# Nanobody design against a GT-D fold-like domain-containing protein

The target was a GT-D fold-like domain-containing protein from Bacillaceae.

Target sequence (possibly a single domain): MKQLTTEQVIHAIRTAVENKAPLSLVRIGDGENIVLAQQSVWPLKRIYQETWAKKAKKGKKGIFLPDIHLRNHMVKAVKNADIVGLLPNNDQKINAPSYLKRPLTNKIFAHFKLSPKVTCDATVMRECADNKHFWEIFRGKKILVMYEQAELWAEVLKRKYGVNVTMAIPFTHYNQLQSSMKTIQKSKQTFDVALLACGVNSVPLAYEIVRRTGKVAIDFGKPAKFMVLSH

Starting nanobody (numbered sequentially along the chain): QVQLQESGGGLVQSGGSLRLSCAASRNDVDIMWMGWYRQAPGNQRELVASIRHDGITRYVDSVKGRFTISRDIAENTVYLQMNSLNPEDTAVYYCKGLIYFNGQFNAYWGKGTQVTVSS

Here is the predicted structure of the unmutated complex.
């Protein structure tokens, strides 16, 4: 297992983009752990004790728990990812109990026999978003964005970073995945790279985009919200 | 320190077959993606087939059904089986690998191998 620095992540993405090669980067935080833990390492009764899960049971986290199909979809996505973002044992960046972070990830990965060859910090995109060399990758490239406020995020990316966003898909819930993928696949010639800020749904989306289009798909995460709020 | 070497090119009659091989010079690298490209005289180099580390293959339409890309993980070698060849397939064929080596993810090219299809 090779853990990449932020600069090595930027370099890997640049290499894939410049060579028009597929690459998926997915990230595993506390929310992803809760979805993956369903009836694998925790019974559902244990899952529902978590505040995050109570919100997801009501549809707030872009999913509707319980969802074992989504769990299995995420397992497949992690298994086939090129880079998997993992929280360090001492993570202080994610507002969640420590037992929901790396310790739970380790139990899940042991259960599903997941052993990513290439990893990075799950919060790597916070550093990438502030790094000009990251944004230089997309110069002259066509970008798909997926986020609940995709049009606003596209506007920020165009204005602040000069990114050519050619496709913006609002995405709020897992039940949109299949219809969104139909649109994406029909329009695969309109983009080179997908930036995804769809919560836990970014994991299966990155997998499906790479699998169906052969493009680069990046689980960008929370920095998209920060960009929109500070705009 | 990472080199890719093609082999298996040559002269073949129309309708014939060839199998190209691409071997990495080291077995201590992580090959994440391999592609076969071709370049006919006066044209740009174009991708014809690729294989990803998880086994997913992709082909351009002009070779679909005739060409098959595969790999031997143990030998760190990728193959291109080319069947039903026609003169339009005549080109120098190159392999490209996207490879983790020394903590870096880079593209590496082979030297190329000539394929000539006579009518």
């Amino acid at each position: 297992m090779k853990q990449l620095t932020t600069e090595q992540v930027i370099h890997a993405i640049r290499t894939a983009v410049e060579n028009k090669a597929p690459l998926s980067l997915v990230r595993i935080g506390d929310g992803e752990n809760i979805v993956l833990a369903q009836q694998s390492v925790w019974p559902l009764k244990r899952i529902y004790q978590e505040t995050w899960a109570k919100k997801a049971k009501k549809g707030k986290k872009g999913i509707f728990l319980p969802d074992i199909h989504l769990r299995n979809h995420m397992v497949k996505a992690v298994k086939n990812a090129d880079i998997v973002g993992l929280l360090p044992n001492n993570d202080q960046k994610i507002n969640a109990p420590s037992y929901l972070k790396r310790p739970l990830t380790n139990k899940i990965f042991a259960h599903f026999k997941l052993s990513p060859k290439v990893t990075c910090d799950a919060t790597v995109m916070r550093e990438c978003a502030d790094n000009k060399h990251f944004w230089e990758i997309f110069r002259g490239k066509k970008i798909l964005v997926m986020y609940e406020q995709a049009e606003l995020w596209a506007e920020v990316l165009k204005r602040k970073y000069g990114v050519n966003v050619t496709m913006a898909i609002p995405f709020t819930h897992y039940n949109q995945l299949q219809s969104s993928m139909k649109t994406i696949q029909k329009s695969k010639q309109t983009f080179d790279v997908a930036l995804l800020a769809c919560g836990v749904n970014s994991v299966p989306l990155a997998y499906e985009i790479v699998r169906r289009t052969g493009k680069v798909a990046i689980d960008f995460g929370k920095p998209a919200k920060f960009m929109v709020l500070s705009h | 320190q990472v080199q890719l070497q093609e082999s298996g090119g040559g002269l073949v009659q129309s309708g014939g077959s060839l199998r190209l091989s691409c071997a990495a010079s080291r077995n201590d690298v992580d090959i994440m993606w391999m592609g076969w490209y071709r370049q006919a005289p006066g044209n740009q180099r174009e991708l014809v087939a690729s294989i990803r580390h998880d086994g997913i293959t992709r082909y351009v339409d002009s070779v679909k059904g005739r060409f098959t890309i595969s790999r031997d993980i143990a030998e760190n070698t990728v193959y291109l089986q080319m069947n039903s060849l026609n003169p339009e397939d005549t080109a120098v064929y190159y392999c490209k690998g996207l490879i983790y080596f020394n903590g870096q993810f880079n593209a590496y090219w082979g030297k190329g191998t000539q394929v000539t299809v006579s009518s």

Every structure and binding outcome here was computed, and nothing was measured.

Step 1. I56D replaced Ile56 in the binder's CDR2, which rested against target Arg211. In the computational screen, the replacement was predicted to strengthen binding greatly, and the variant became the current lead. Asp56 made no lasting contact, and binder Arg58 left target Gly214, so direct contacts did not explain the gain. A negative charge near Arg211 may have helped through longer-range attraction.

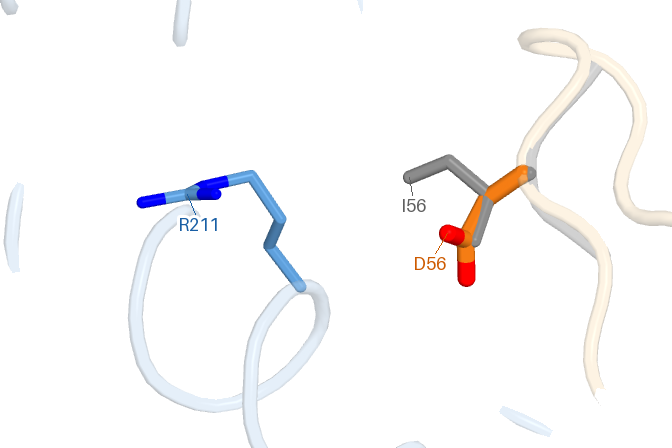
I56D beside target Arg211, with the old side chain in gray, the new one in orange and target residues in blue. Here and below, any dashes link polar atoms that lie close in one sampled model; some don't hold up in repeat predictions, and the text doesn't count them.

Step 2. R52N replaced CDR2 Arg52, which formed a salt bridge with target Asp82, hydrogen-bonded to the Asn80 backbone and touched Pro22. The replacement was expected to weaken binding sharply and was dropped. The variant could not be placed reliably on the target. Asparagine is short and neutral, and probably lacked the reach and charge to engage Asp82.

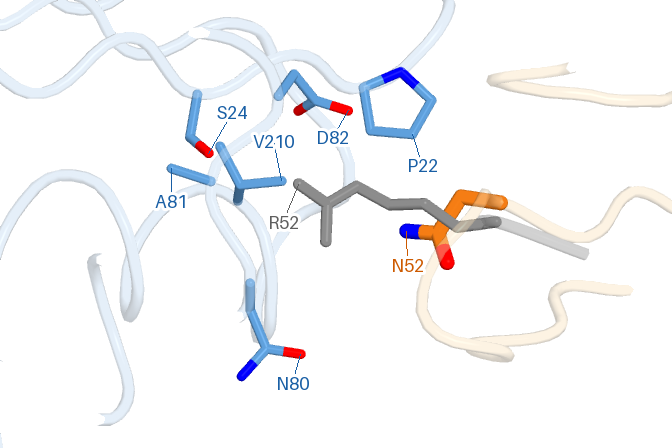
R52N with target Pro22, Ser24, Asn80, Asp82 and Val210.

Step 3. K96R replaced CDR3 Lys96, which hydrogen-bonded to target Asn19. In simulations of the complex, the variant was predicted to bind far less favorably than the current lead and was set aside. No dependable binding geometry emerged. Since the charge was preserved, the larger guanidinium group may have been a poor fit for the space around the lysine.

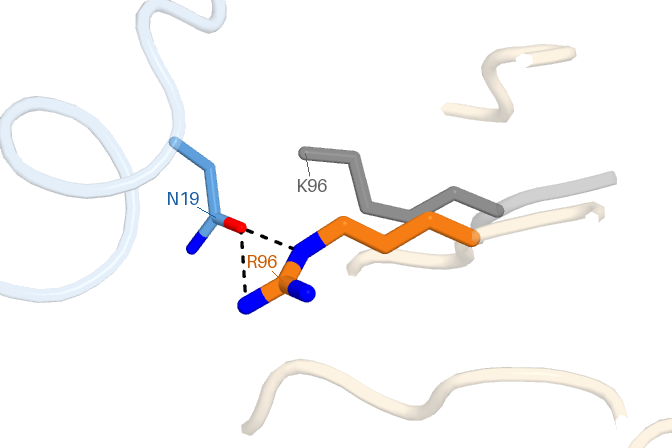
K96R beside target Asn19.

Step 4. R58K and A107V were made together. CDR2 Arg58 hydrogen-bonded to the backbone of target Val210 and Arg211, while CDR3 Ala107 only grazed target Thr15 and Asn19. Next to the current lead, the variant was predicted to bind better, and both replacements were carried forward. Lys58 kept the bond to Arg211, and Val107 settled against Thr15 and Asn19, while binder Lys96 shifted its hydrogen bond to the Asn19 backbone. Valine plausibly filled space that alanine had left open, but the gain could not be assigned to either replacement alone.

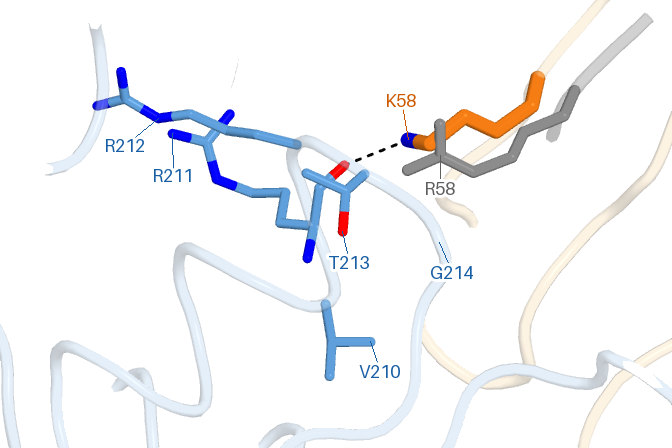
R58K with the target stretch from Val210 to Gly214.

Step 5. F105L replaced CDR3 Phe105, which lay against target Ala12, Ile83 and Val118 and hydrogen-bonded through its backbone to target His11 and Thr15. The screen predicted much weaker binding, so phenylalanine stayed. Leu105 kept the backbone bonds and touched Ala12 and Thr15, but no longer reached Ile83 or Val118. The aromatic ring was probably needed to span this hydrophobic patch.

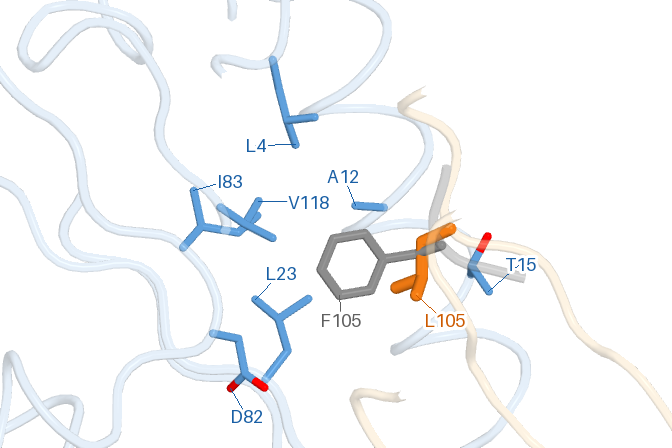
F105L among target residues including Ala12, Thr15, Ile83 and Val118.

Step 6. R52M was combined with G103S. Binder Arg52 paired with target Asp82, hydrogen-bonded to Ser24 and the Asn80 backbone, and touched Pro22 and Val210. The backbone of CDR3 Gly103 bonded to target Gln8. The pair was expected to weaken binding greatly and was not kept. Met52 merely brushed Val210, Ser103 bonded to target Lys2 instead of Gln8, and binder His53 lost its bond to Asp82. Loss of the arginine's polar network was a likely cause, as in step 2, though serine's share was unknown.

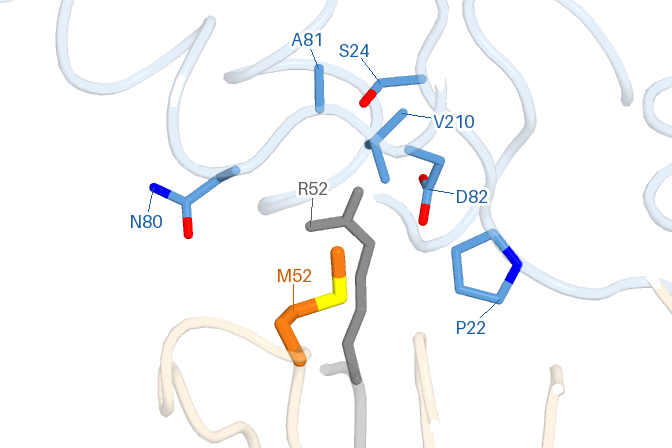
R52M with target Pro22, Ser24, Asn80, Asp82 and Val210.

Step 7. K58I replaced binder Lys58, which hydrogen-bonded to the backbone of target Arg211. In simulations, the variant's computed binding was far less favorable than that of the current lead, which was retained. The variant's position on the target was too uncertain to assign contacts. An isoleucine side chain cannot donate a hydrogen bond, and its branched shape may also have fitted poorly.

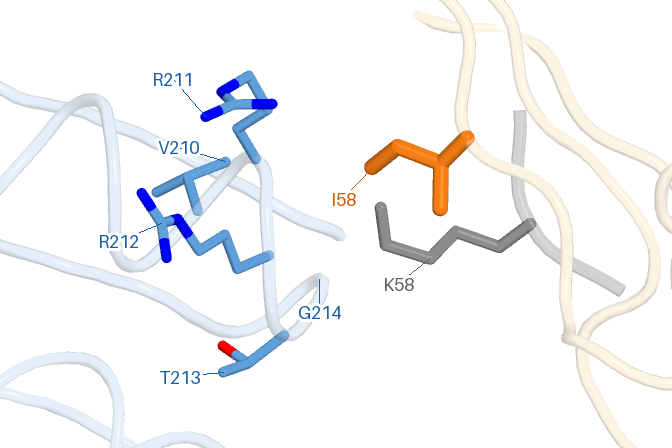
K58I with the target stretch from Val210 to Gly214.

Step 8. G103L replaced binder Gly103, whose backbone hydrogen-bonded to target Gln8. Compared with the current lead, the variant was predicted to bind better, and it took over as the lead. Leu103 gave up that bond and nestled against target Lys2 and Leu4, while binder His53 gained a bond to the backbone of target Asn80. Nonpolar contact with Leu4 and the hydrocarbon part of Lys2 apparently outweighed the losses, which included the bond from binder Gln104 to target His11.

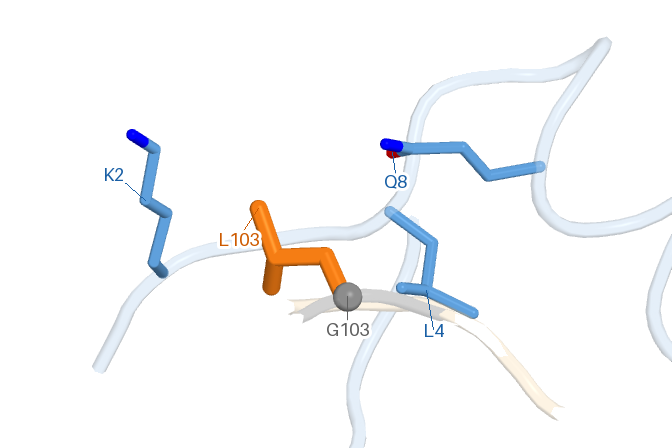
G103L with target Lys2, Leu4 and Gln8.

Step 9. Y100W replaced CDR3 Tyr100, which leaned on target Val118. In the screen, it was predicted to weaken binding substantially, and it was rejected. Trp100 touched target Lys2 and Leu4 as well as Val118, but binder Leu103 lost Leu4 and binder Met32 lost target Asp82. The larger ring may have competed for surface that Leu103 already covered well.

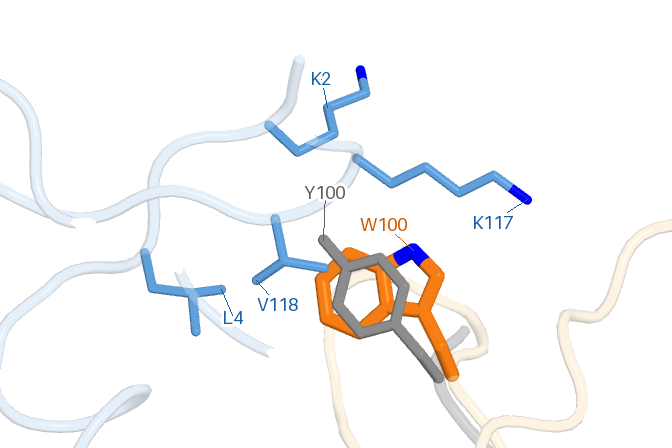
Y100W with target Lys2, Leu4, Lys117 and Val118.

Step 10. D56E replaced binder Asp56, which made only marginal contact with target Arg211. The replacement was expected to leave binding about as it was, and the current lead stood. The longer Glu56 reached Arg211 and lay against it without clear benefit. This suggested that the shared negative charge mattered more than direct contact.

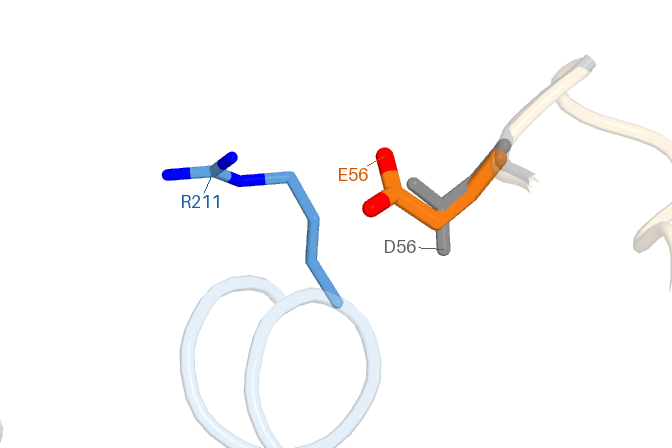
D56E beside target Arg211.

Step 11. W33F replaced CDR1 Trp33, which covered target Ala21 and Pro22. In the simulated complex, the variant was predicted to bind less favorably than the current lead and was dropped. Phe33 touched the same residues, but binder Arg52 and Asn106 lost their hydrogen bonds to target Ser24 and His11, respectively, and binder Lys96 no longer lay against target Asn19. The larger indole may have helped hold the surrounding interface in position.

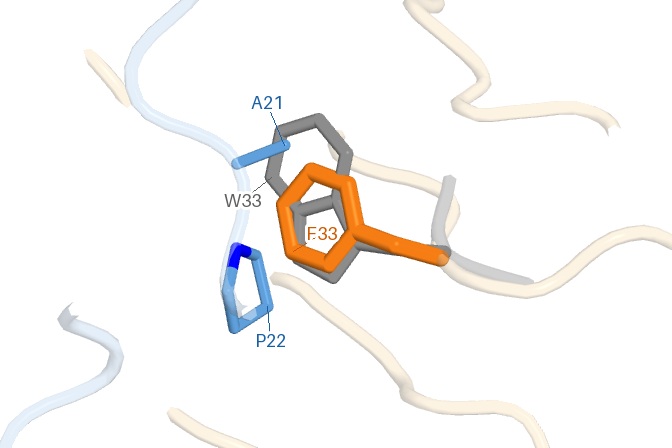
W33F with target Ala21 and Pro22.

Step 12. Y100G removed the side chain of binder Tyr100, which touched target Val118. Next to the current lead, the variant was predicted to bind far worse, so tyrosine was kept. No trustworthy arrangement of the complex was found. Glycine probably left a gap and made CDR3 more flexible. Together with step 9, this pointed to a site that suited a ring of tyrosine's size.

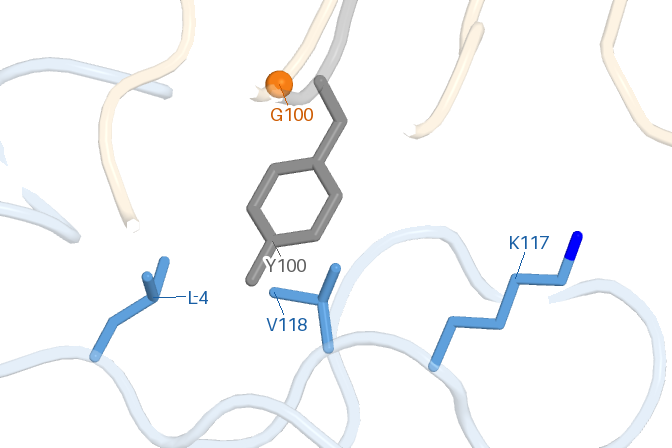
Y100G with target Leu4, Lys117 and Val118.

Step 13. W33M replaced binder Trp33 where it met target Ala21 and Pro22. The screen predicted a large loss of binding, and the replacement was discarded. The variant had no well-defined placement on the target. Flexible methionine fared worse than phenylalanine had, suggesting that this target loop favored a broad, rigid ring over hydrophobicity alone.

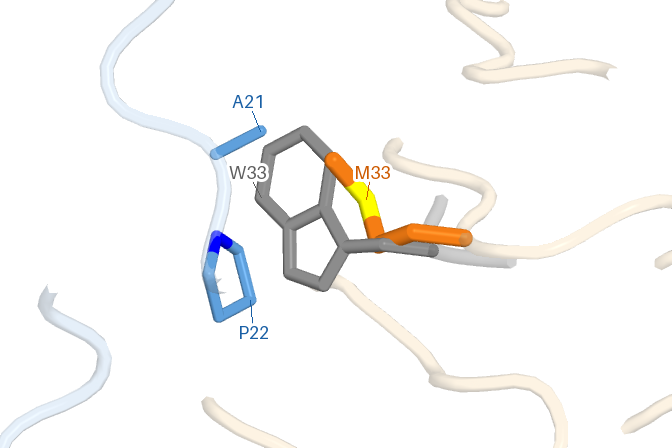
W33M with target Ala21 and Pro22.

Step 14. D56Y replaced binder Asp56, at the edge of contact with target Arg211. It was expected to weaken binding and was not adopted. Tyr56 lay against Arg211, while binder Lys58 lost its bond to that residue's backbone. Isoleucine, glutamate and tyrosine had all touched Arg211, yet only glutamate matched aspartate, again implicating charge.

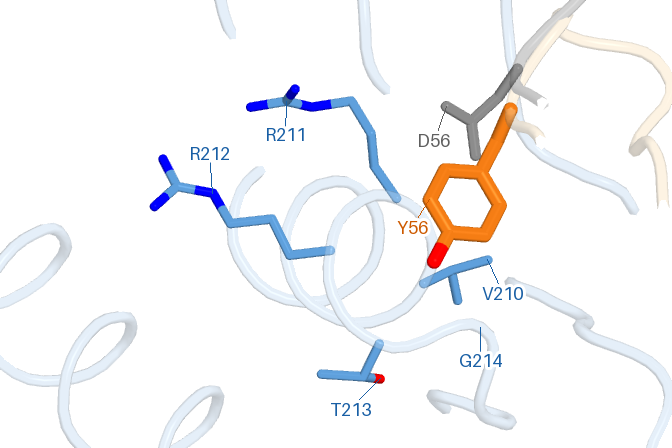
D56Y with the target stretch from Val210 to Gly214.

Step 15. K58G removed the side chain of binder Lys58, which bonded to the backbone of target Arg211. Simulations predicted that the variant would bind less favorably than the current lead, and lysine stayed. Gly58 had no persistent contact. Binder Arg52 gained contacts with target Asn80 but lost Pro22 and Ser24, and binder Trp33 lost target Ala21. The lysine's bond may have steadied this edge of the interface. Glycine cost less than isoleucine had, consistent with an added penalty for branched bulk.

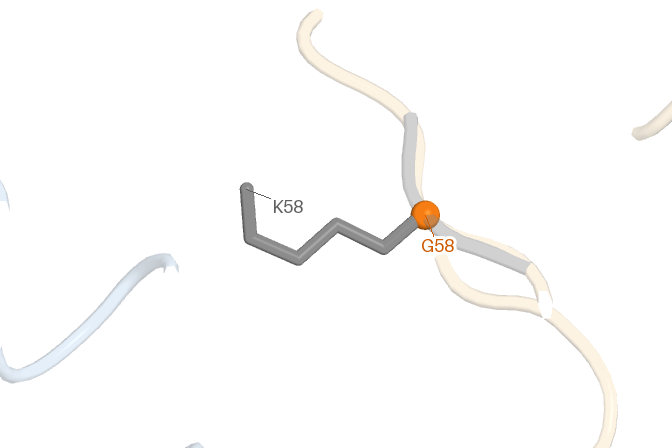
K58G with the old binder laid onto the new pose and no target residue near enough to be drawn.

Step 16. L103G and V107A restored the starting residues at both CDR3 positions. Leu103 had touched target Lys2 and Leu4, and Val107 had touched target Thr15 and Asn19. Against the current lead, the variant was predicted to bind far worse and was rejected. Gly103 regained its backbone bond to target Gln8, and binder Tyr100 picked up Lys2 and Leu4, but Ala107 scarcely reached Thr15 and Asn19. The drop exceeded the gain in step 8, hinting that Val107 also contributed, although it was never changed alone.

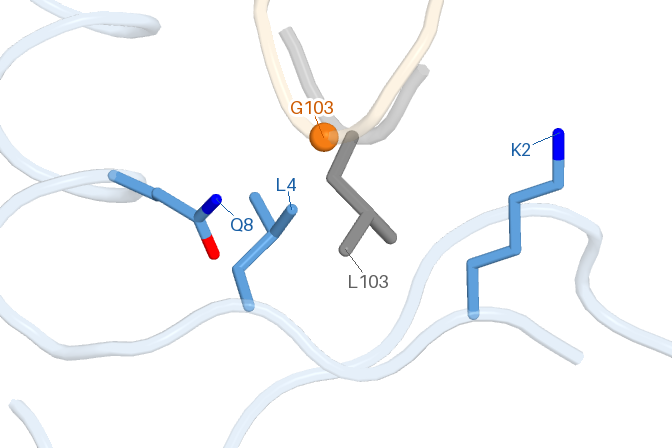
L103G with target Lys2, Leu4 and Gln8.

Step 17. D54G was combined with F105L. CDR2 Asp54 touched target Asn80, and the ring of binder Phe105 lay against target Ala12, Ile83 and Val118. In the screen, the pair was predicted to weaken binding greatly, leaving the current lead in place. Gly54 made no stable contact, neighboring His53 lost its hold on Asn80, and Leu105 again missed Ile83 and Val118. F105L had produced a large drop by itself in step 5 and could have accounted for this one, so the effect of D54G remained unclear.

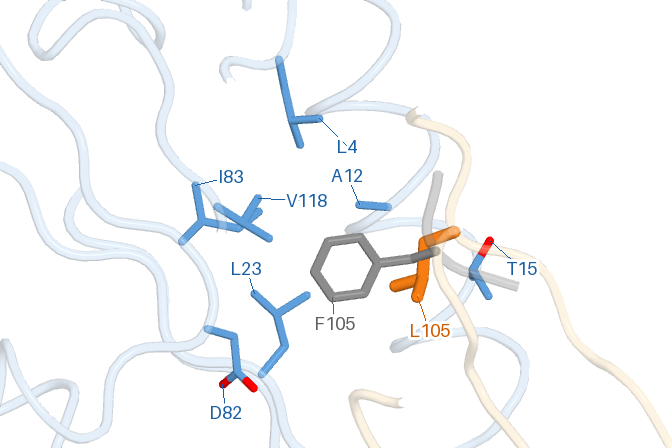
F105L with nearby target residues including Ala12, Thr15, Ile83 and Val118.

The best design overall came from step 8. It carried I56D, R58K, G103L and A107V, had a confidently modelled interface, and was predicted to bind far better than the starting nanobody.

Final sequence: QVQLQESGGGLVQSGGSLRLSCAASRNDVDIMWMGWYRQAPGNQRELVASIRHDGDTKYVDSVKGRFTISRDIAENTVYLQMNSLNPEDTAVYYCKGLIYFNLQFNVYWGKGTQVTVSS

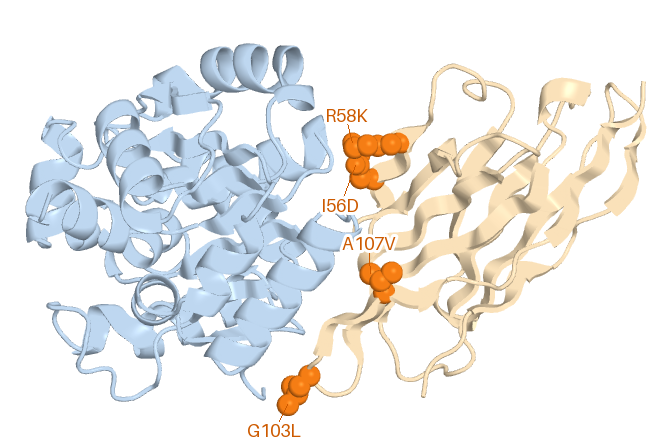
The whole final complex, with the target in pale blue, the binder in pale orange and the side chains that differ from the start as orange spheres.

For this target, the predictions favored a binder with a polar anchor supported by well-fitted aromatic rings. Binder Arg52 supplied a long, positive side chain for target Asp82, Ser24 and Asn80. The preferred rings were Trp33 over target Ala21 and Pro22, Tyr100 against target Val118, and Phe105 across target Ala12, Ile83 and Val118. Around these, the predictions favored an acidic residue at binder position 56 near target Arg211, and lysines at 58 and 96 to bond with the target backbone at Arg211 and Asn19. Leucine at 103 suited target Lys2 and Leu4, and, less certainly, valine at 107 suited target Thr15 and Asn19. The predictions argued against neutral residues at 52, 56 or 58, arginine at 96, smaller side chains at 33 or 105, and either glycine or tryptophan at 100.